The starting design was a nanobody modelled against phosphoribosylpyrophosphate synthetase from Zobellia, lying across strands, loops and a helix of the target. All structures here were predicted, and every effect on binding was a computational judgment of the modelled interface, not a measurement.

Target sequence: MNGEYAKHEKDAIDEFEKKGYTARYRYENDVLINLETHKNYKPVDITIIKEFRYEGMSNPDDLSILYIIETTDGSKGTFLMAYGPSADIDTATFFKDVPDENYHRE

Starting nanobody: QVQLVESGGGLVQAGGSLRLSCAASGSVSIILFAGWYRQAPGKQRELVAAIFFDGVIHYADSVKGRFTLSRDNAKNTVYLQMNSLKPEDTAVYYCNVLSDGSYWGQGTQVTVSS

Predicted structure:
């Protein structure tokens, strides 16, 4: 992210940070990694509390999805990724593999 | 390897309807994303509508309420129903599918006469 996303993404991130969703994650080699604790998570370890979809500003072909995440060890955070023609397929596949019952769609 | 075939374009009068199809064939794995894009002469390509792996659909504001995207998973085909067409909808329409790679169709022309 180069700071070119719409203000609605930043507003959502800020709102959930106030609710304790402050963890930062990185995808690598089929796991999501908590950057503070270095814990690794497989898709089964992820619960998606909410998701928001935005049109991308830096790459107009892509959409962005903001995932609000809770993990089995109790971490809470957010993960922003691109979806579309330029998306990282491995990262997208990771979230596709999160069990349907772990998606809390309201 | 995936091949995409778009169809359903053509010439139509304003207010009319067209239905575009994007059929994916070959070694099609799980589809993570499928989207319709359009590009008019002298303009940048723009997203029209997209469907995600979980079935959620996104529409560009300019087509919301007029266009309907749907998917047939058994046929690996995505459809775009375009109603109440306007001259401003004139463009080449492209399909993109994200699966084990990012694949584009060659485009289908839609021309809406006033």
């Amino acid at each position: 992210m180069n700071g070119e996303y719409a203000k609605h993404e930043k507003d959502a991130i800020d709102e959930f940070e106030k609710k304790g969703y402050t963890a930062r994650y990185r995808y690598e080699n089929d796991v999501l990694i908590n950057l503070e604790t270095h814990k690794n998570y497989k898709p089964v370890d992820i619960t998606i509390i909410k998701e928001f979809r935005y049109e991308g500003m830096s790459n107009p072909d892509d959409l962005s999805i903001l995932y609000i995440i809770e993990t089995t060890d109790g971490s809470k955070g957010t993960f922003l990724m691109a979806y579309g023609p330029s998306a990282d397929i491995d990262t997208a596949t990771f979230f596709k593999d999160v069990p349907d019952e772990n998606y809390h769609r309201e | 390897q995936v091949q995409l075939v778009e169809s359903g374009g053509g010439l139509v009068q304003a207010g009319g309807s067209l239905r575009l199809s994007c059929a994916a064939s070959g070694s099609v794995s799980i589809i993570l994303f499928a989207g319709w894009y359009r590009q008019a002469p002298g303009k940048q390509r723009e997203l029209v509508a997209a469907i995600f792996f979980d079935g959620v659909i996104h529409y560009a504001d300019s087509v919301k309420g007029r266009f309907t995207l749907s998917r047939d998973n058994a046929k690996n085909t995505v459809y775009l129903q375009m109603n109440s067409l306007k001259p401003e909808d004139t463009a080449v329409y492209y399909c993109n599918v994200l699966s084990d790679g990012s694949y584009w169709g060659q485009g289908t022309q839609v021309t809406v006469s006033s």

Numbering runs sequentially along each chain, with no antibody scheme. Nanobody CDR1 and F53 in CDR2 met the target around Y83 and the helix residue K96. The rest of CDR2 covered the target's R53, L63 and I65, with nanobody D54 forming salt bridges to R53 and R105. CDR3 and nearby framework residues gathered around target P85, while framework Y37 and R45 held target D61.

Trial 1 made F53L/S99R. Nanobody F53 had rested against target Y83 and K96, and S99 in CDR3 had only grazed I89. According to the structural model, the pair decreased binding. L53 kept K96 but lost Y83, nanobody L32 left target A92, and R99 gained nothing. Leucine may have covered less of this surface than the ring had, though the arginine could share the blame.

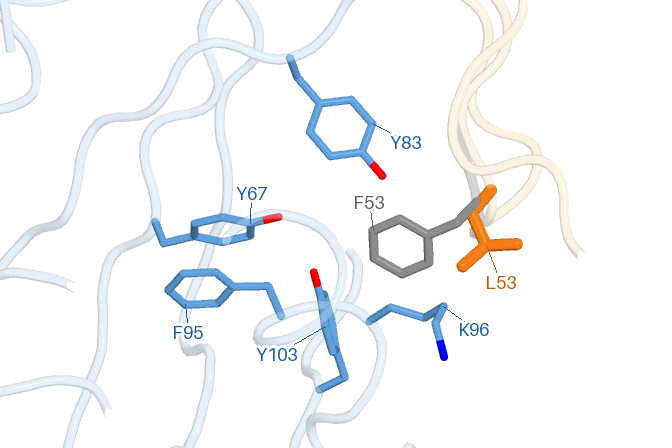
F53L near target Y83, F95 and K96, with the old side chain gray, the new one orange and target residues blue. These views use one predicted model apiece and draw its polar contacts as dashes; the text counts only contacts that most of the models share.

Trial 2 tried I30Y/F53Y/H58K. Nanobody I30, in CDR1, and F53 had both touched target K96, while H58 in CDR2 had hydrogen-bonded to E55 and contacted L63. Engineered into the starting design, the substitutions were predicted to loosen binding greatly. The variant could not be placed reliably, so no contacts explained the loss.

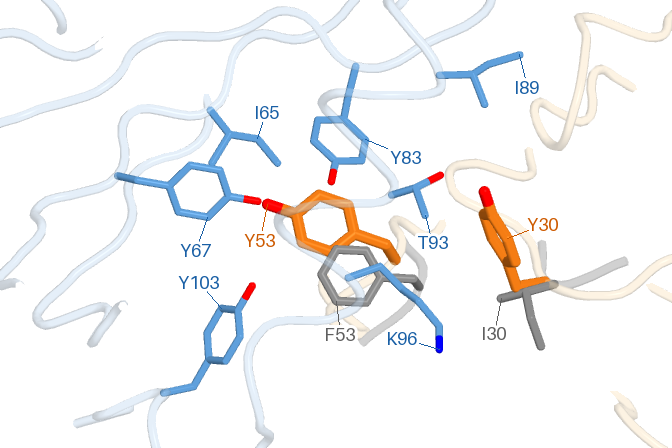
F53Y and I30Y near target Y83, T93 and K96, with the variant laid onto the earlier design's pose.

Trial 3 combined L32F/F53L/L98M. Nanobody L32 in CDR1 had contacted target A92 and K96, F53 had met Y83 and K96, and L98 in CDR3 had leaned on I89. The combination yielded a far looser predicted binder. It sat differently, with F32 against target S64 and L80 to A82, L53 against A6, K10 and L80, and M98 against R26. Reshaping these hydrophobic side chains together probably spoiled the fit along the helix.

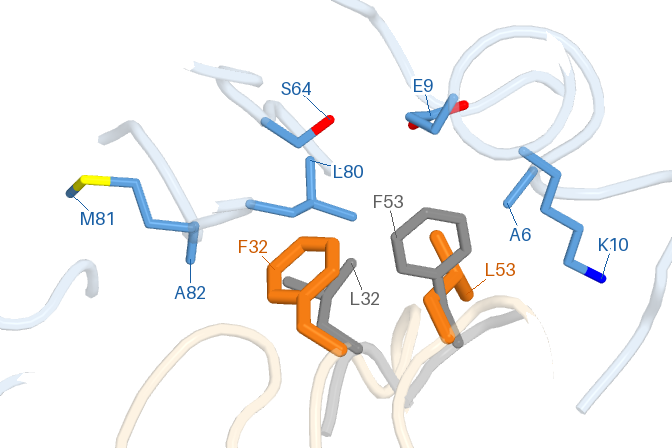
L32F and F53L near target A6, K10, S64 and L80, with the old binder laid onto the new pose.

Trial 4 introduced F53D/S102L, replacing the ring beside target Y83 and K96 and a CDR3 serine that hydrogen-bonded to the backbone of target P85. In the model, binding decreased sharply. No dependable pose emerged. Leucine has no side-chain donor for that bond, which may have mattered, but its effect could not be separated from the aspartate's.

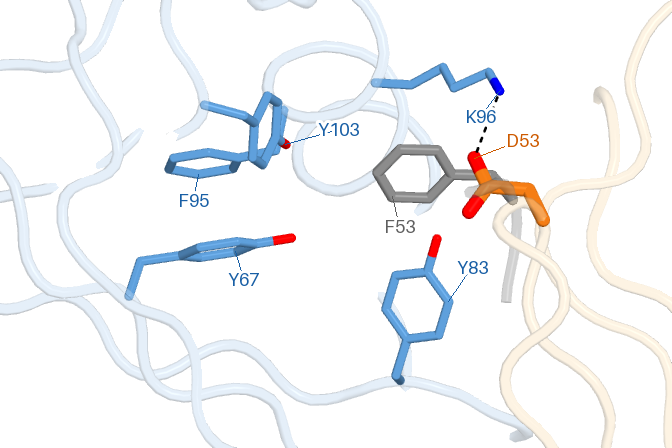
F53D near target Y67, Y83, F95 and K96.

Trial 5 changed CDR2 with F52I/F53E/D54E. Nanobody F52 had covered target R53, L63, I65 and Y83, and F53 had touched Y83 and K96. D54 had paired with R53 and R105 but lay near the like-charged E51. These substitutions were predicted to tighten binding, and the variant became the current lead.

I52 kept target L63, I65 and Y83 and exchanged R53 for Y5. E53 touched only K96, and E54 had no steady partner. Nanobody V56 also moved from R53 to Y5, making a backbone hydrogen bond, while F33 gained L63 and L32 lost A92. The smaller isoleucine may have let the loop settle better, and relief of the repulsion from E51 may have offset the lost salt bridges.

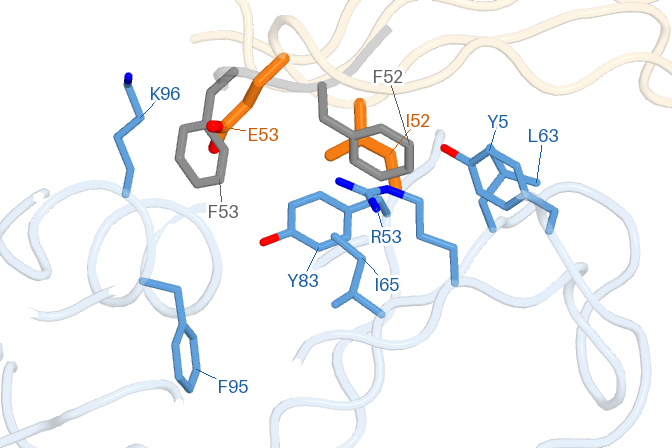
F52I and F53E near target Y5, L63, I65, Y83 and K96.

Trial 6 applied F33W/N96M/S99F. Nanobody F33 in CDR1 had lain against target L63, Y83 and G84, N96 in CDR3 had touched P85, and S99 had skimmed I89. The result was a much looser predicted binder than the current lead. The new residues kept the same partners and nanobody L32 gained contacts with Y83 and I89, but V56 and H58 left target Y5. The added bulk may have displaced CDR2.

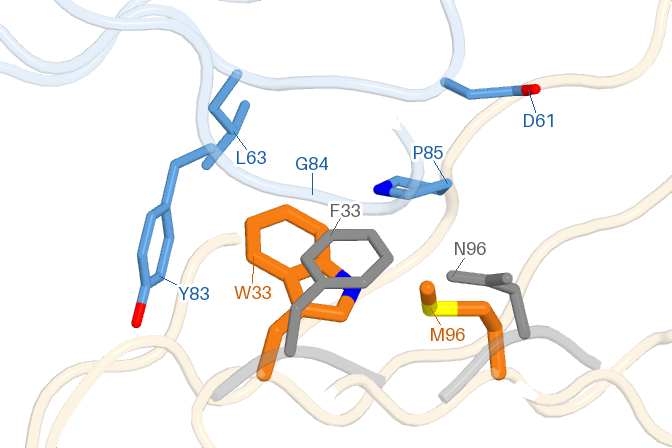
F33W and N96M near target L63, Y83, G84 and P85.

Trial 7 tested F33Y/H58Y/S102N. Nanobody F33 had contacted target L63, Y83 and G84, H58 had touched Y5, E55 and L63, and S102 had bonded to P85. Modelled binding fell steeply. N102 preserved the backbone bond, Y58 hydrogen-bonded to E55, and nanobody I57 reached R53 and L63. However, Y33 lost L63, I52 lost L63 and I65, and V56 lost its bond to Y5. The new contacts probably did not repay the lost hydrophobic packing.

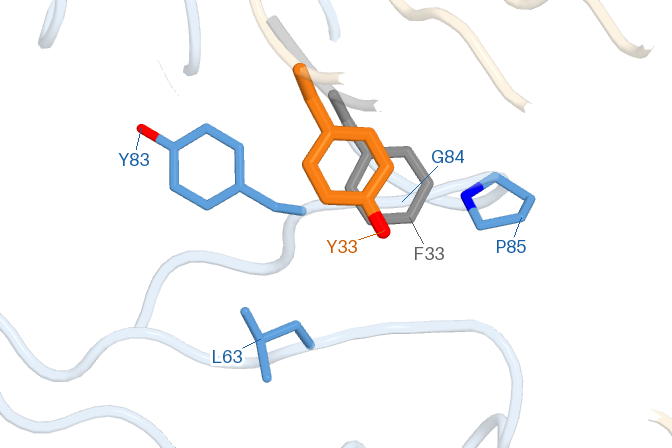
F33Y near target L63, Y83, G84 and P85.

Trial 8 made V56L/G101Y. Nanobody V56 in CDR2 had held target Y5 through packing and a backbone hydrogen bond, and G101 in CDR3 had brushed I89. Built into the current lead, the pair loosened predicted binding. The pose shifted, putting L56 against target R53 and I65, while Y101 remained peripheral. Nanobody L32 gained I89 and A92, but F33 lost L63, H58 lost Y5, and the nanobody's own D61 lost a salt bridge to target K7. The longer leucine may have driven the shift.

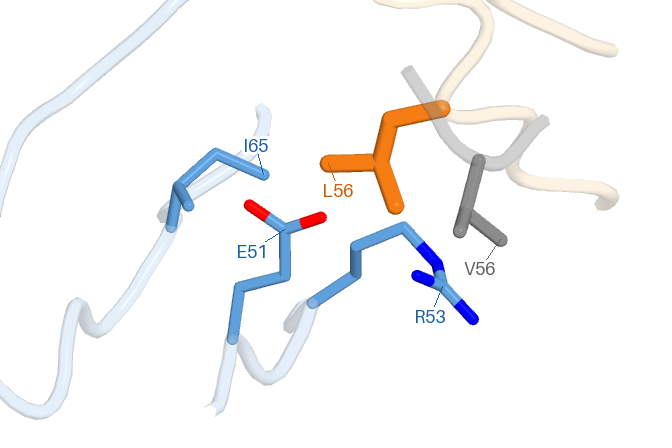
V56L near target E51, R53 and I65, with the old binder laid onto the new pose.

Trial 9 brought in V56N/I57L/L98N. Nanobody V56 had bonded to target Y5, its neighbor I57 had grazed that residue, and L98 had rested on I89. This yielded a far looser binder in the prediction. N56 hydrogen-bonded to target R53, N98 bonded to the backbone of G84 and P85, and L57 had no steady contact. The F33 contact with target L63 and the salt bridge to K7 disappeared. The new hydrogen bonds may not have repaid the cost of taking polar groups out of water.

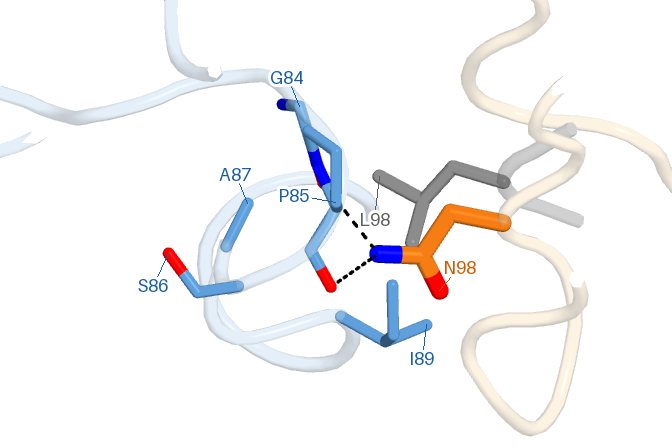
L98N near target G84, P85 and I89.

Trial 10 altered CDR3 with D100W/S102I. Nanobody D100 had lain at the fringe of target I89, and S102 had bonded to the P85 backbone. According to the model, binding decreased greatly. The complex had no trustworthy arrangement, so crowding and loss of the serine's bond were only possible causes.

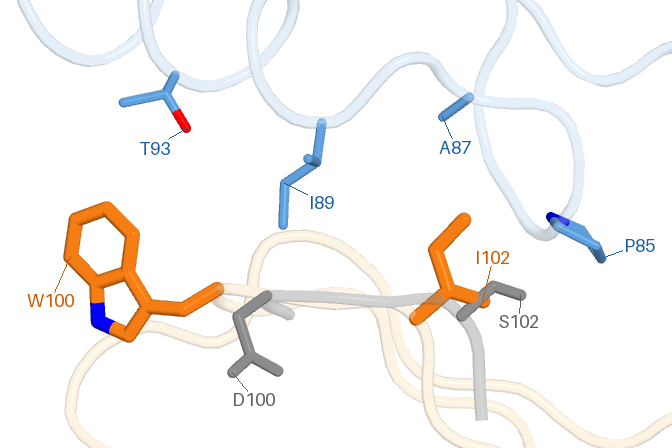
S102I and D100W near target P85, A87 and I89.

Trial 11 tried F33M/I52M, at nanobody positions that both contacted target L63 and Y83. Engineered into the current lead, the methionines markedly loosened predicted binding. The model could not settle on a placement. Methionine is hydrophobic but flexible, and it may have defined this surface less well than a ring and a branched side chain had.

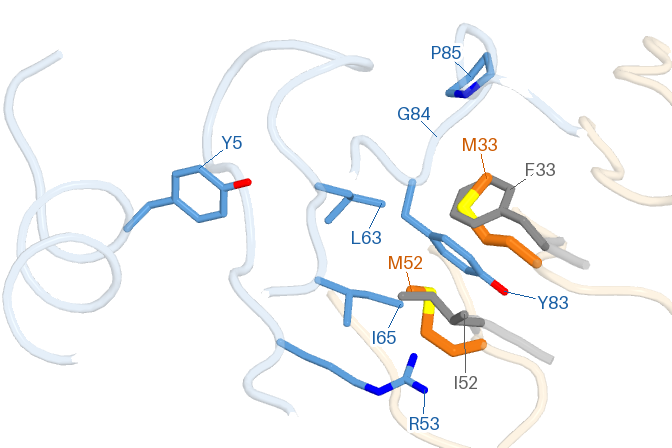
I52M and F33M near target L63, I65, Y83 and G84.

Trial 12 paired E53F/H58Y. Nanobody E53 had touched only target K96, and H58 had contacted Y5, E55 and L63. The pair yielded a tighter predicted binder, which became the current lead with I52 and E54 retained.

The restored F53 lay against target Y83, F95 and K96, Y58 met R53 and L63, and nanobody L32 regained A92. Nanobody F33 and L47 left L63, and V56 lost its bond to Y5. Fuller nonpolar coverage of the helix probably outweighed these losses. H58Y had also appeared in trial 7, so its value either depended on its companions or was masked by them.

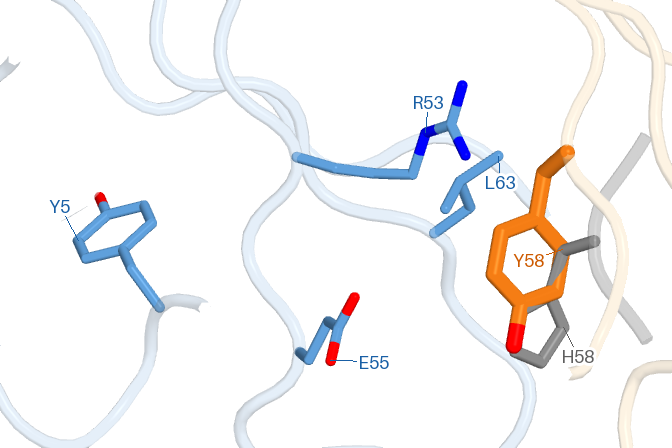
H58Y near target Y5, R53, E55 and L63.

Trial 13 made F53I/Y59R/S102F. Nanobody F53 had spanned target Y83, F95 and K96, Y59 in CDR2 had brushed R53, and S102 had bonded to P85. Computed binding dropped sharply. With the pose uncertain, the cause was unresolved, although the substitutions removed both the ring at the helix and the serine's hydroxyl.

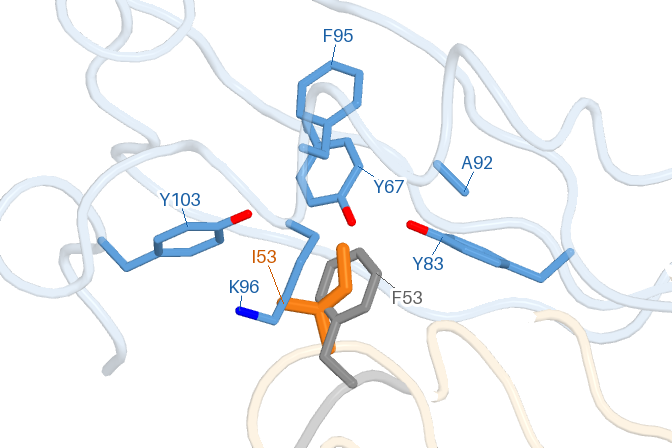
F53I near target Y83, A92, F95 and K96.

Trial 14 introduced I30E/N96I/S102L. Nanobody I30 had by now only grazed target K96, while N96 and S102 both contacted P85. In the current lead, these were predicted to loosen binding greatly. E30 formed a salt bridge with target K96 but approached the like-charged D97. I96 and L102 still touched P85, without the backbone bond, and in CDR2, I52 lost I65 and Y58 lost R53. The salt bridge was probably offset by repulsion and these losses.

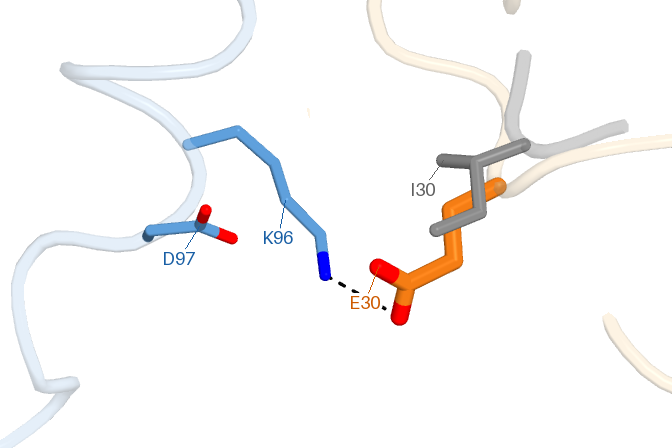
I30E near target K96 and D97.

Trial 15 applied I52F/Y58H/S99D. Nanobody I52 had covered target L63, I65 and Y83, Y58 had met R53 and L63, and S99 had skimmed I89. The outcome was a much looser predicted binder. F52 and H58 recovered their starting contacts, and D99 added none. Nanobody E54 paired with target R53 but came near E51, L47 regained L63, and F53 lost F95. The larger residue at 52 may have kept F53 from seating fully.

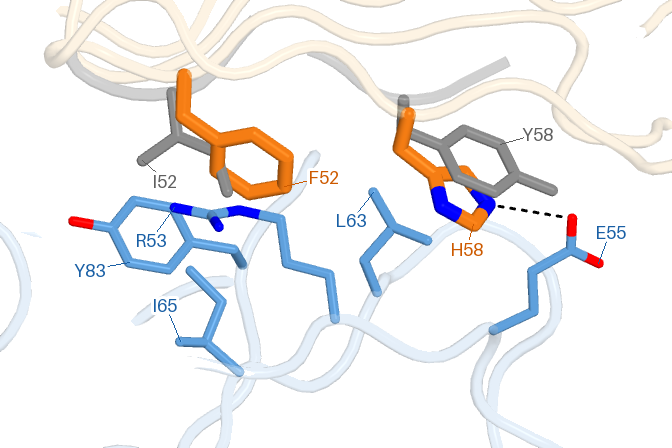
I52F and Y58H near target R53, E55, L63 and I65.

Trial 16 tested I52F/F53W. Nanobody I52 had rested on target L63, I65 and Y83, and F53 on Y83, F95 and K96. According to the structural model, binding decreased greatly. F52 kept the isoleucine's partners, but W53 traded Y83 and F95 for Y103, and Y58 lost R53. Nanobody E54 again lay near target R53 and E51. As in trial 15, phenylalanine at 52 accompanied this arrangement, suggesting that it repositioned the loop, though the tryptophan may also have fitted poorly.

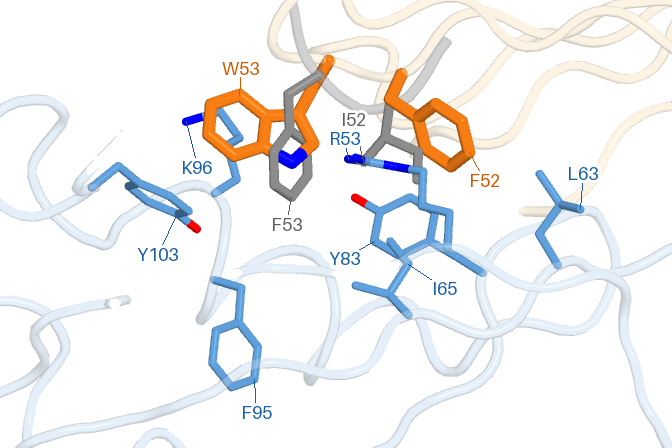
F53W and I52F near target L63, Y83, F95, K96 and Y103.

The best design overall came from trial 12 and differed from the start by F52I/D54E/H58Y. It was predicted to bind far better than the starting design, with a confidently modelled interface.

Final nanobody: QVQLVESGGGLVQAGGSLRLSCAASGSVSIILFAGWYRQAPGKQRELVAAIIFEGVIYYADSVKGRFTLSRDNAKNTVYLQMNSLKPEDTAVYYCNVLSDGSYWGQGTQVTVSS

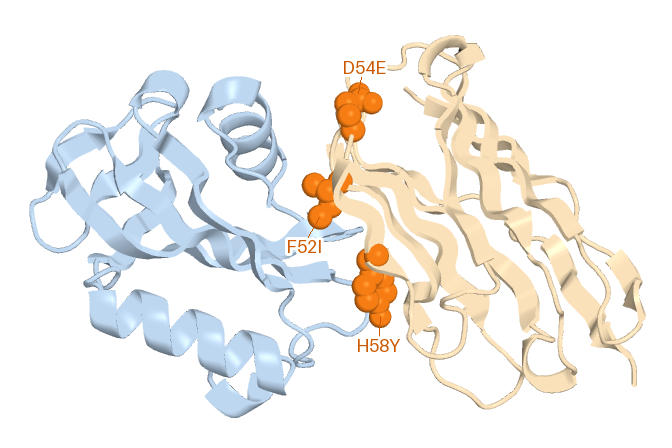
The whole final complex, with the target pale blue, the binder pale orange and side chains that differ from the start as orange spheres.

The predictions favored closely fitted hydrophobic coverage of this target, though no substitution was tested alone. On the nanobody, that meant branched I52 over target L63, I65 and Y83, with F33 against Y83 and G84 and Y58 against R53 and L63. The target's helix was best served by L32 at A92, L98 at I89 and F53 at F95 and K96, although glutamate at 53 had also appeared in an improved design.

Around target P85, the predictions favored small polar N96 and S102, and every variant replacing S102 fared far worse, even one that kept the backbone bond. Framework W104 at P85, and Y37 and R45 at target D61, stayed in the final interface but were never varied. The results argued against extra bulk at nanobody positions 33, 52, 56 and 102, against acidic groups held close to target E51 or D97, and against trading hydrophobic fit for additional hydrogen bonds or salt bridges.